Mutating a nanobody against a Mesorhizobium 3'-kinase

The surface that the nanobody covered was mostly helical. Acidic side chains lay along one helix and the loop leading into it, beside a proline and part of the C-terminal helix. The target was a 3'-kinase from an unclassified Mesorhizobium, possibly a single domain of it. Every structure here was computed, and every verdict on binding came from a prediction rather than a measurement.

Target sequence: MLGDPGFDAANMFYNPLDRDALCLDPERIAHMAEVFATTLKQTPAAMLDHAIAYGCLSAAWHHEDDNAVEENRELSIAAAIRTVRATF

Starting nanobody: QVQLQESGGGLVQPGGSLRLSCAASGSILDFSFMGWYRQPPGKQREWVATILRNGTLIYADSVKGRFAISRDNAKNTVYLQMNDLKPEDTAVYYCNAYRRLRSSWGQGTQVTVSS

This is the structural model for those sequences.
């Protein structure tokens, strides 16, 4: 568990739970990263790195629990975030 | 503020193809990425495809293998080639360009897939 404010905000990239298309949307990902970075006085790159790390940890947890649907969701969103991260 | 103008929409039968264009009033390499979104009747706008400044292409699962995004940097234009069209692809298609907290949107072009 990290005390870094950027990691605490990482969960927001994976919400809302019932709207995966929003979580995969590159414009939303980029906009959220820049807004959170401004608010938390960090870089957009750091915000996205924390969001990727969060999603990978969450997916590993779901894998251990045999929750394949949730595992795949977390990995798909993390991959989308990683793609946007490359523009920062 | 850059201006985006979509064109190429229309009525097509299922299985048909269309090519959308999005002409920008300035250099498209000034944006972190550009892409296509769509708004089906009575539904919220949803992401379709994106091309990053470095040329990387990404697609929503629902269009992967059927749609292809591309660009012509000299013409400041982004394209969406839509193949094997289905009735659920019916929507207004919007071009988007993103740069540092700012999105620019076109006015949209209607695509209707109907038998």
């Amino acid at each position: 568990m990290l005390g870094d404010p950027g990691f605490d905000a990482a969960n927001m990239f994976y919400n809302p739970l019932d709207r995966d298309a929003l979580c995969l949307d590159p414009e939303r990902i980029a906009h959220m990263a820049e807004v959170f970075a401004t608010t938390l006085k960090q870089t957009p790159a750091a915000m996205l790195d924390h969001a990727i790390a969060y999603g990978c940890l969450s997916a590993a947890w779901h894998h251990e629990d045999d929750n394949a649907v949730e595992e795949n969701r977390e990995l798909s969103i993390a991959a989308a975030i990683r793609t946007v991260r490359a523009t920062f | 503020q850059v201006q985006l103008q979509e064109s190429g929409g229309g009525l097509v039968q299922p299985g048909g193809s269309l090519r959308l264009s999005c002409a920008a009033s300035g250099s498209i390499l000034d944006f972190s990425f550009m892409g296509w979104y769509r708004q089906p009747p009575g539904k919220q706008r949803e992401w379709v495809a994106t091309i990053l400044r470095n040329g990387t292409l990404i697609y929503a699962d629902s269009v992967k293998g059927r749609f292809a995004i591309s660009r012509d940097n000299a013409k400041n234009t982004v394209y969406l080639q839509m193949n094997d069209l289905k009735p659920e692809d019916t929507a207004v298609y919007y071009c988007n360009a993103y740069r540092r907290l700012r999105s620019s949107w076109g006015q949209g072009t209607q695509v209707t897939v109907s038998s």

Numbering runs sequentially along each chain, without an antibody scheme. At the start, the nanobody's framework residues Y37 and W47 met the target's L24 to E27 stretch, and Q44 hydrogen-bonded to the target's R19. Of the three binding loops, CDR1 and CDR2 lay around the target's P26, CDR2 also reached T83 and T87, and CDR3 ran from E27 to E34. Each round mutated the current lead, the best nanobody so far, and was compared with it.

Round 1 paired L101F with S103Y in CDR3 and was predicted to weaken binding. L101 had rested against the target's E34 and hydrogen-bonded to it through the backbone, while S103 had hydrogen-bonded to the target's E27. The variant had no reliable pose, so the effect of either larger ring could not be traced.

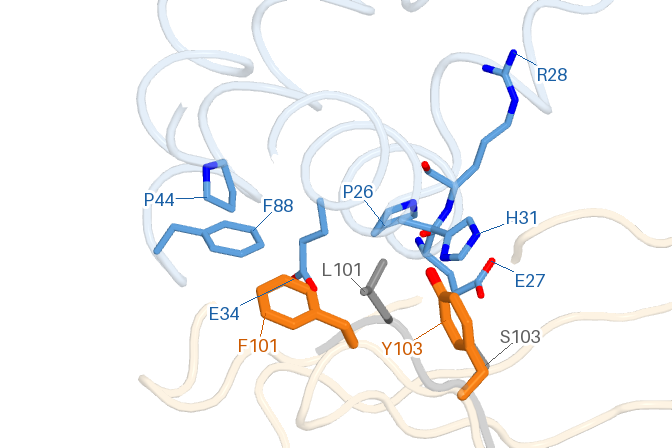
L101F and S103Y laid onto the earlier pose near the target's E27, H31 and E34, with old side chains gray, new ones orange and target residues blue. The close-ups each come from a single predicted structure, whose polar contacts are dashed; the description keeps to bonds found in a majority of the models.

In round 2, F33K in CDR1 and I58T in CDR2 ranked lower. Both original side chains had leaned on the target's P26, with F33 also touching E27 and A30. No dependable complex emerged, perhaps because polar replacements made a poor cover for the proline's nonpolar ring.

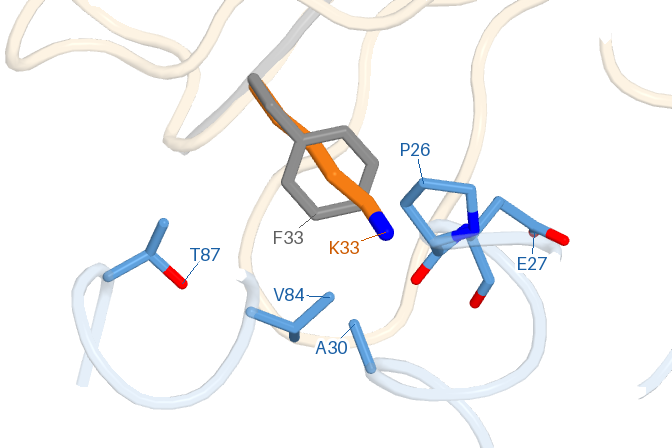
F33K laid onto the earlier pose beside the target's P26, E27 and A30.

Round 3 combined F33L with S103Y and was predicted to be damaging. Leucine kept position 33 hydrophobic, while tyrosine put a bulky ring where serine had bonded to the target's E27. The placement was again too uncertain to interpret.

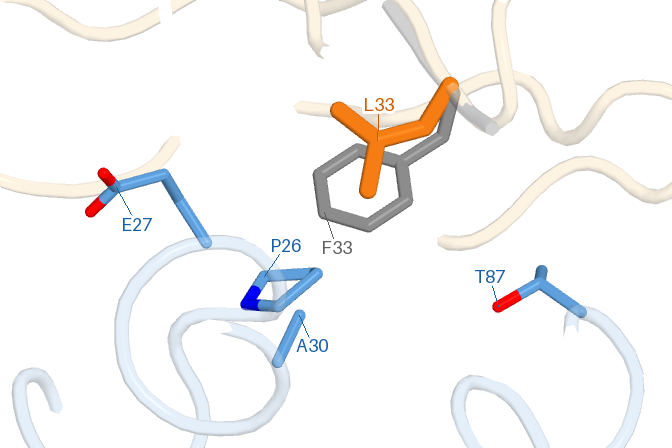
F33L laid onto the earlier pose near the target's P26, E27 and A30.

L101I and S103D, in round 4, also ranked lower. Aspartate would have set a negative charge beside the target's E27, a plausible source of repulsion, but without a trustworthy pose this remained a guess.

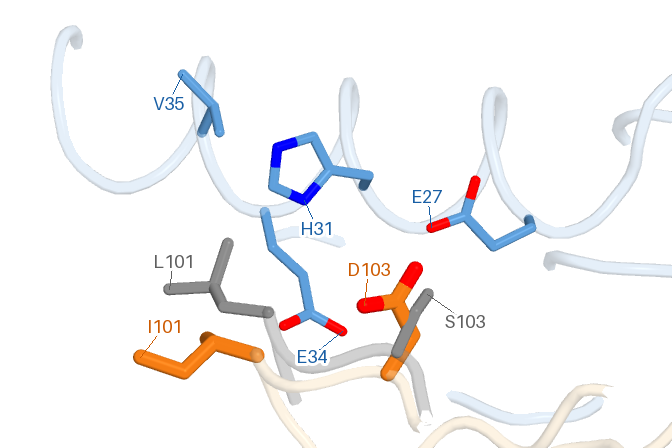
L101I and S103D laid onto the earlier pose by the target's E27, H31 and E34.

Round 5 tried N96D with L101I, both in CDR3, and predicted binding weakened. N96 had only grazed the target's E27, and isoleucine moved the branch point of the side chain facing E34. The complex could not be modelled with confidence, and the starting nanobody remained the current lead.

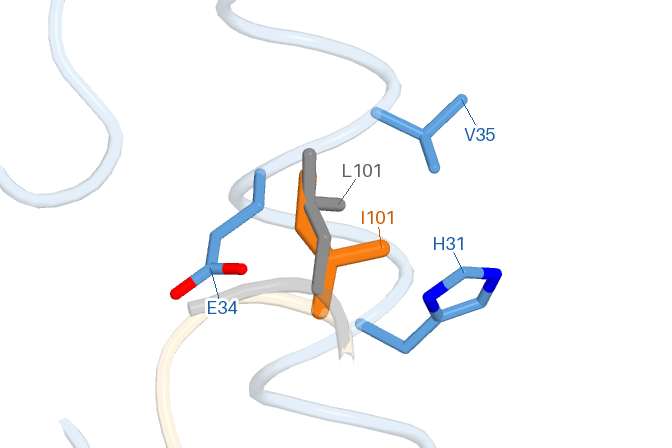
L101I with the target's H31, E34 and V35.

Round 6 made S32R in CDR1, which was predicted to strengthen binding greatly. Serine had hardly reached the target's T87. Arginine hydrogen-bonded to the backbone of T87 and lay against both T87 and F88, so its length and hydrogen-bond donors probably gave the nanobody a hold on the target's C-terminus. This variant became the current lead.

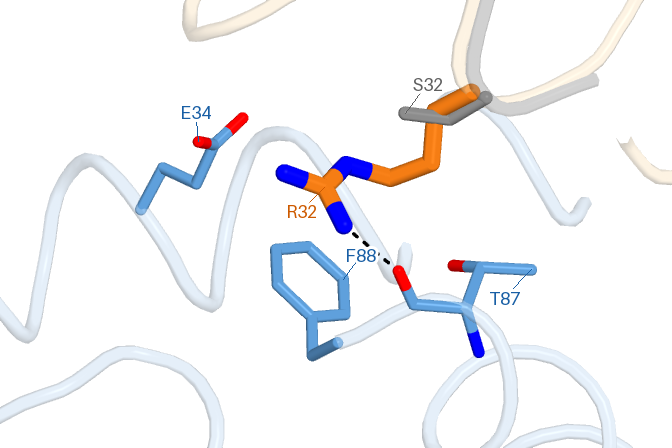
S32R with the target's E34, T87 and F88.

In round 7, R32E with S103D was predicted to be damaging. The nanobody adopted a different pose, in which E32 touched the target's C56 and L75, and D103 formed a salt bridge with the target's R82. These new contacts apparently did not make up for leaving the original site.

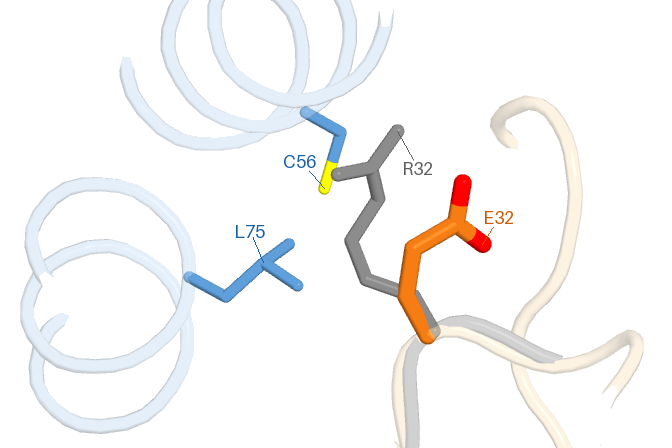
R32E near the target's C56 and L75, with the old binder laid onto the new pose.

Round 8 brought F33L and L101F together, and the pair ranked higher. L33 kept contact with the target's P26 and E27 but gave up A30. F101, like the leucine before it, covered the target's E34 and V35, keeping the backbone hydrogen bond to E34 while losing the one to H31. Other contacts with E27 and H31 also disappeared, so the contacts did not explain the gain. Both mutations were carried forward. Each had appeared in a lower-ranked pair before R32 was present, a reminder that a pair's result does not settle the value of either member.

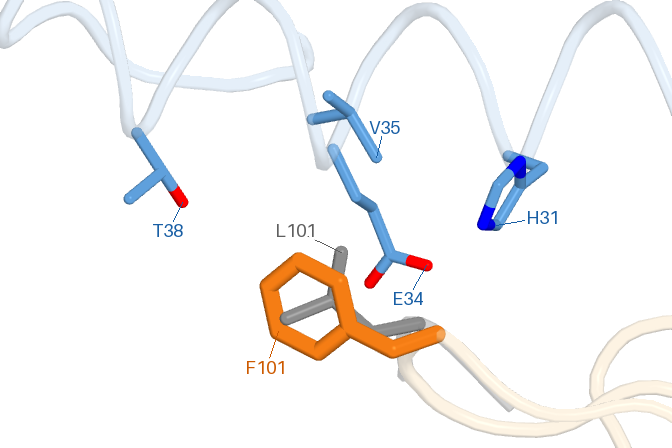
L101F with the target's H31, E34, V35 and T38.

T50R in CDR2, the mutation of round 9, was predicted to weaken binding sharply. Threonine had sat against the target's P26, and with arginine no credible pose remained. The long, charged side chain probably did not fit there, despite the acidic target residues nearby.

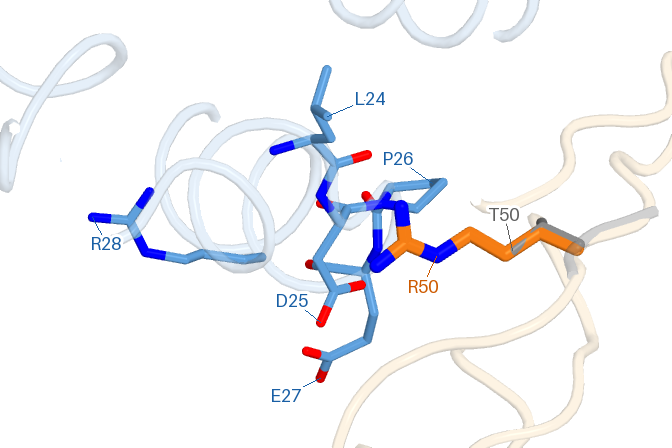
T50R laid onto the earlier pose near the target's D25, P26 and E27.

Round 10 paired I58V with N96D and was predicted to be tolerated, with little change. The shorter valine kept the target's P26 but lost T83, and D96 brought a like charge near the target's E27. The nanobody's R100 gained contact with E34, while R32 stopped resting on T87 and Q44 lost its bond to R19. Neither mutation was kept.

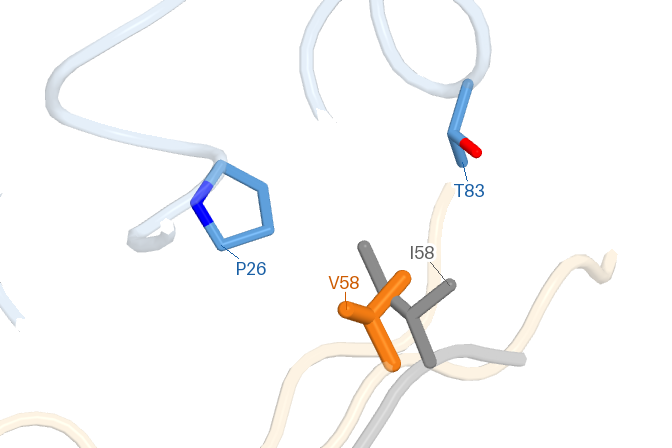
I58V with the target's P26 and T83.

In round 11, Y98N in CDR3 ranked far lower. Tyrosine had stretched across the target's E27, A30, H31 and E34, hydrogen-bonding to E34. Asparagine reached only E27. A new hydrogen bond there and a salt bridge from the nanobody's R32 to E34 did not compensate, suggesting that the ring's broad coverage of the helix mattered more.

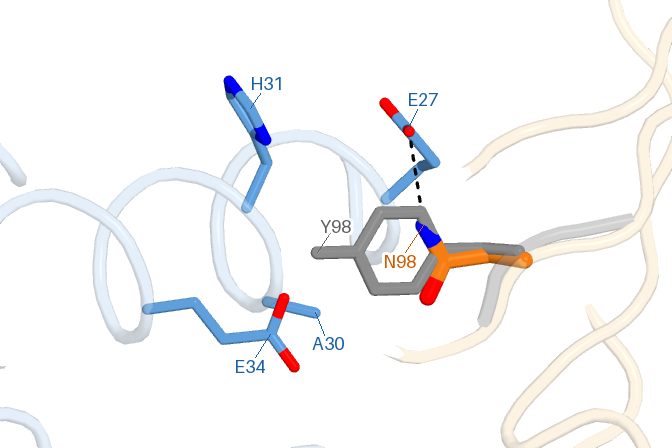
Y98N with the target's E27, A30, H31 and E34.

Y98F with S103R, in round 12, was predicted to weaken binding. Phenylalanine preserved the ring contacts but lacked the hydroxyl that had bonded to the target's E34. R103 gained a salt bridge with the target's E27 and a hydrogen bond to H31, while F101 lost contact with V35. The missing hydroxyl may have been costly, though its effect was not separated from that of the arginine.

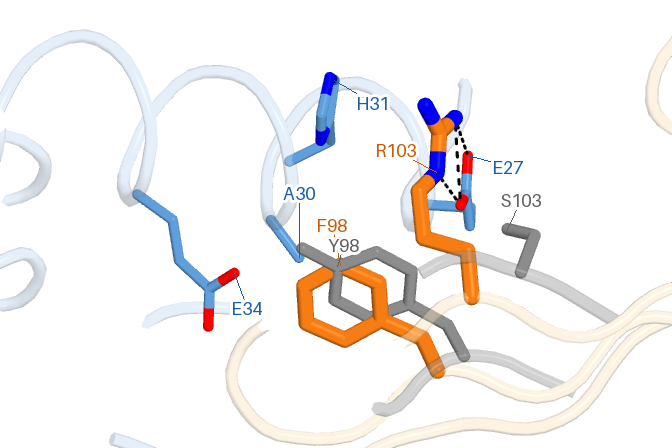
Y98F and S103R with the target's E27, A30, H31 and E34.

Round 13 tested N96Y, which ranked about level with the current lead. Tyrosine settled against the target's E27, which asparagine had scarcely met. The nanobody's Y98 and F101 gained hydrogen bonds along the helix, but F101 left the target's V35. The added contacts brought no clear benefit, and N96 stayed.

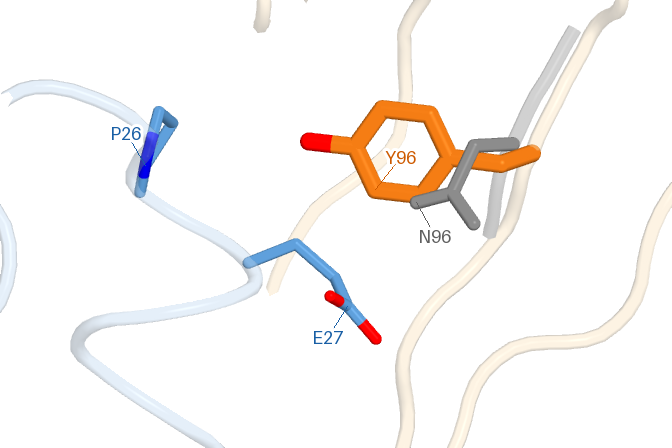
N96Y beside the target's P26 and E27.

Round 14 combined T50L and L52T in CDR2 and was predicted to be damaging. L50 still touched the target's P26, but T52 kept only T87, losing T83. The nanobody's N96 gained a hydrogen bond to E27. Either reduced coverage at position 52 or added bulk at position 50 could have been responsible.

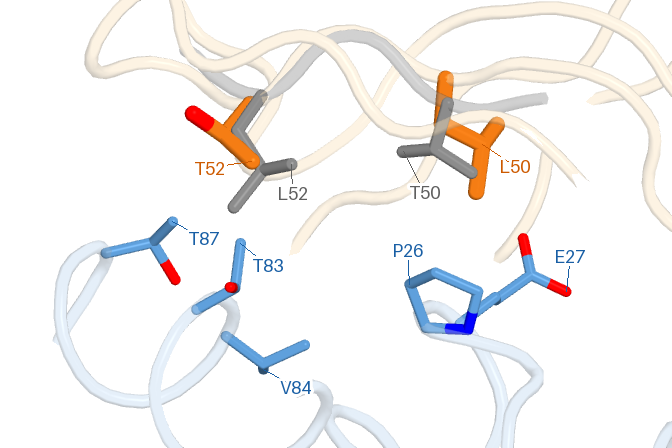
T50L and L52T with the target's P26, T83 and T87.

In round 15, T56A in CDR2 with R100D in CDR3 was predicted to be advantageous. Alanine nearly gave up threonine's contact with the target's T83, while the nanobody's L52 gained V84. R100 had only brushed the target's E34, and aspartate placed a like charge near it, which would normally be unfavorable. Better seating of L52 may have helped, but the contacts offered no full explanation. Both mutations entered the current lead.

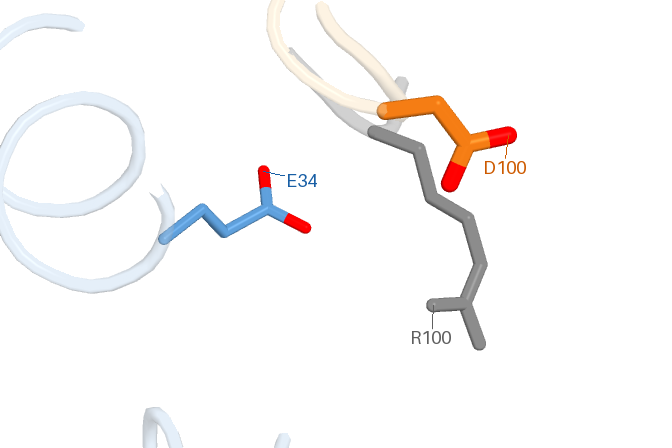
R100D near the target's E34.

Round 16 made the reversion R32S, and predicted binding weakened greatly. The hydrogen bond to the target's T87 backbone and the contact with F88 vanished, and the nanobody's L52 lost V84. This mirrored round 6, showing that the arginine still mattered in the altered nanobody.

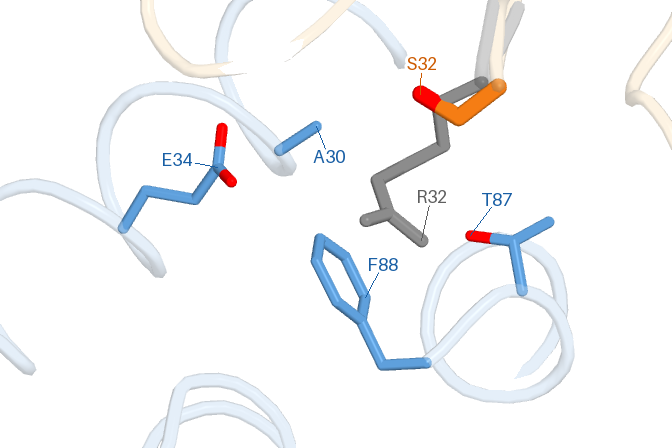
R32S with the target's A30, E34, T87 and F88.

D30S in CDR1, in round 17, was predicted to be tolerated and left the ranking essentially unchanged. Neither residue made a lasting contact with the target, which probably explains the indifference. D30 was retained.

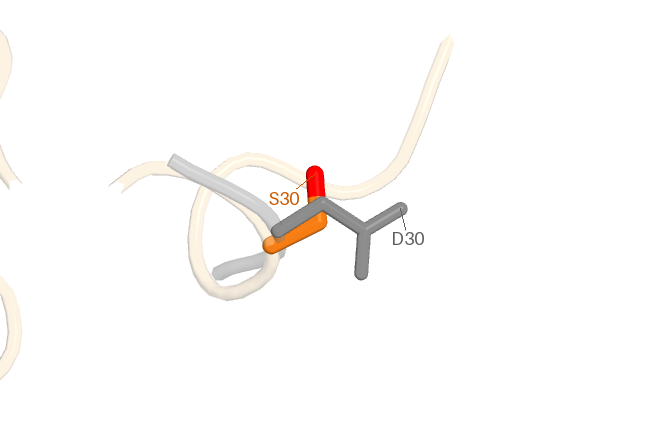
D30S, with no target residue close enough to be drawn.

The best design overall was the one from round 15, carrying S32R, F33L, T56A, R100D and L101F. It had a confidently modelled interface and ranked far higher than the start.

Final nanobody: QVQLQESGGGLVQPGGSLRLSCAASGSILDFRLMGWYRQPPGKQREWVATILRNGALIYADSVKGRFAISRDNAKNTVYLQMNDLKPEDTAVYYCNAYRDFRSSWGQGTQVTVSS

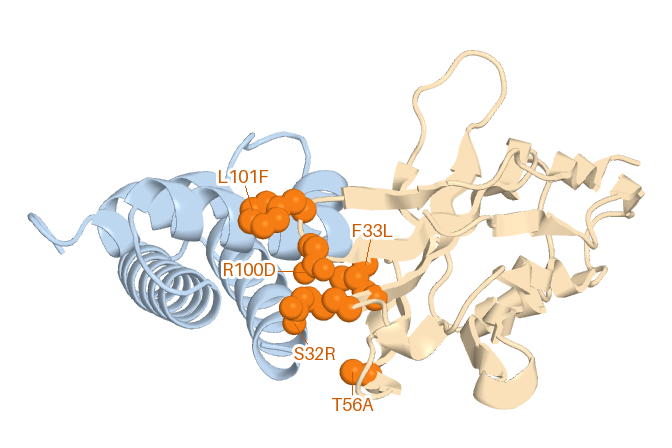
The final complex, with the target pale blue, the binder pale orange and the side chains that differ from the start as orange spheres.

For this target, the predictions most clearly favored arginine at nanobody position 32, reaching the target's T87 and F88, and tyrosine at 98, spanning the helix from E27 to E34. Around the target's P26 they favored a largely nonpolar cover from the nanobody's L33, W47 and I58, with a small threonine at 50. The nanobody's Y37 bonded to the target's D25, L52 covered V84 and T87, and F101 covered E34 and V35, though none was tested alone. Serine at 103, bonded to the target's E27, was the safer choice, since every pair that replaced it ranked lower. Nanobody positions 30 and 96 appeared more permissive.

The predictions argued against shortening the side chains at nanobody positions 32 and 98, and against arginine at 50. Charge complementarity alone was a poor guide on this acidic surface, where variants gained salt bridges yet ranked lower and the best design accepted a like charge near the target's E34.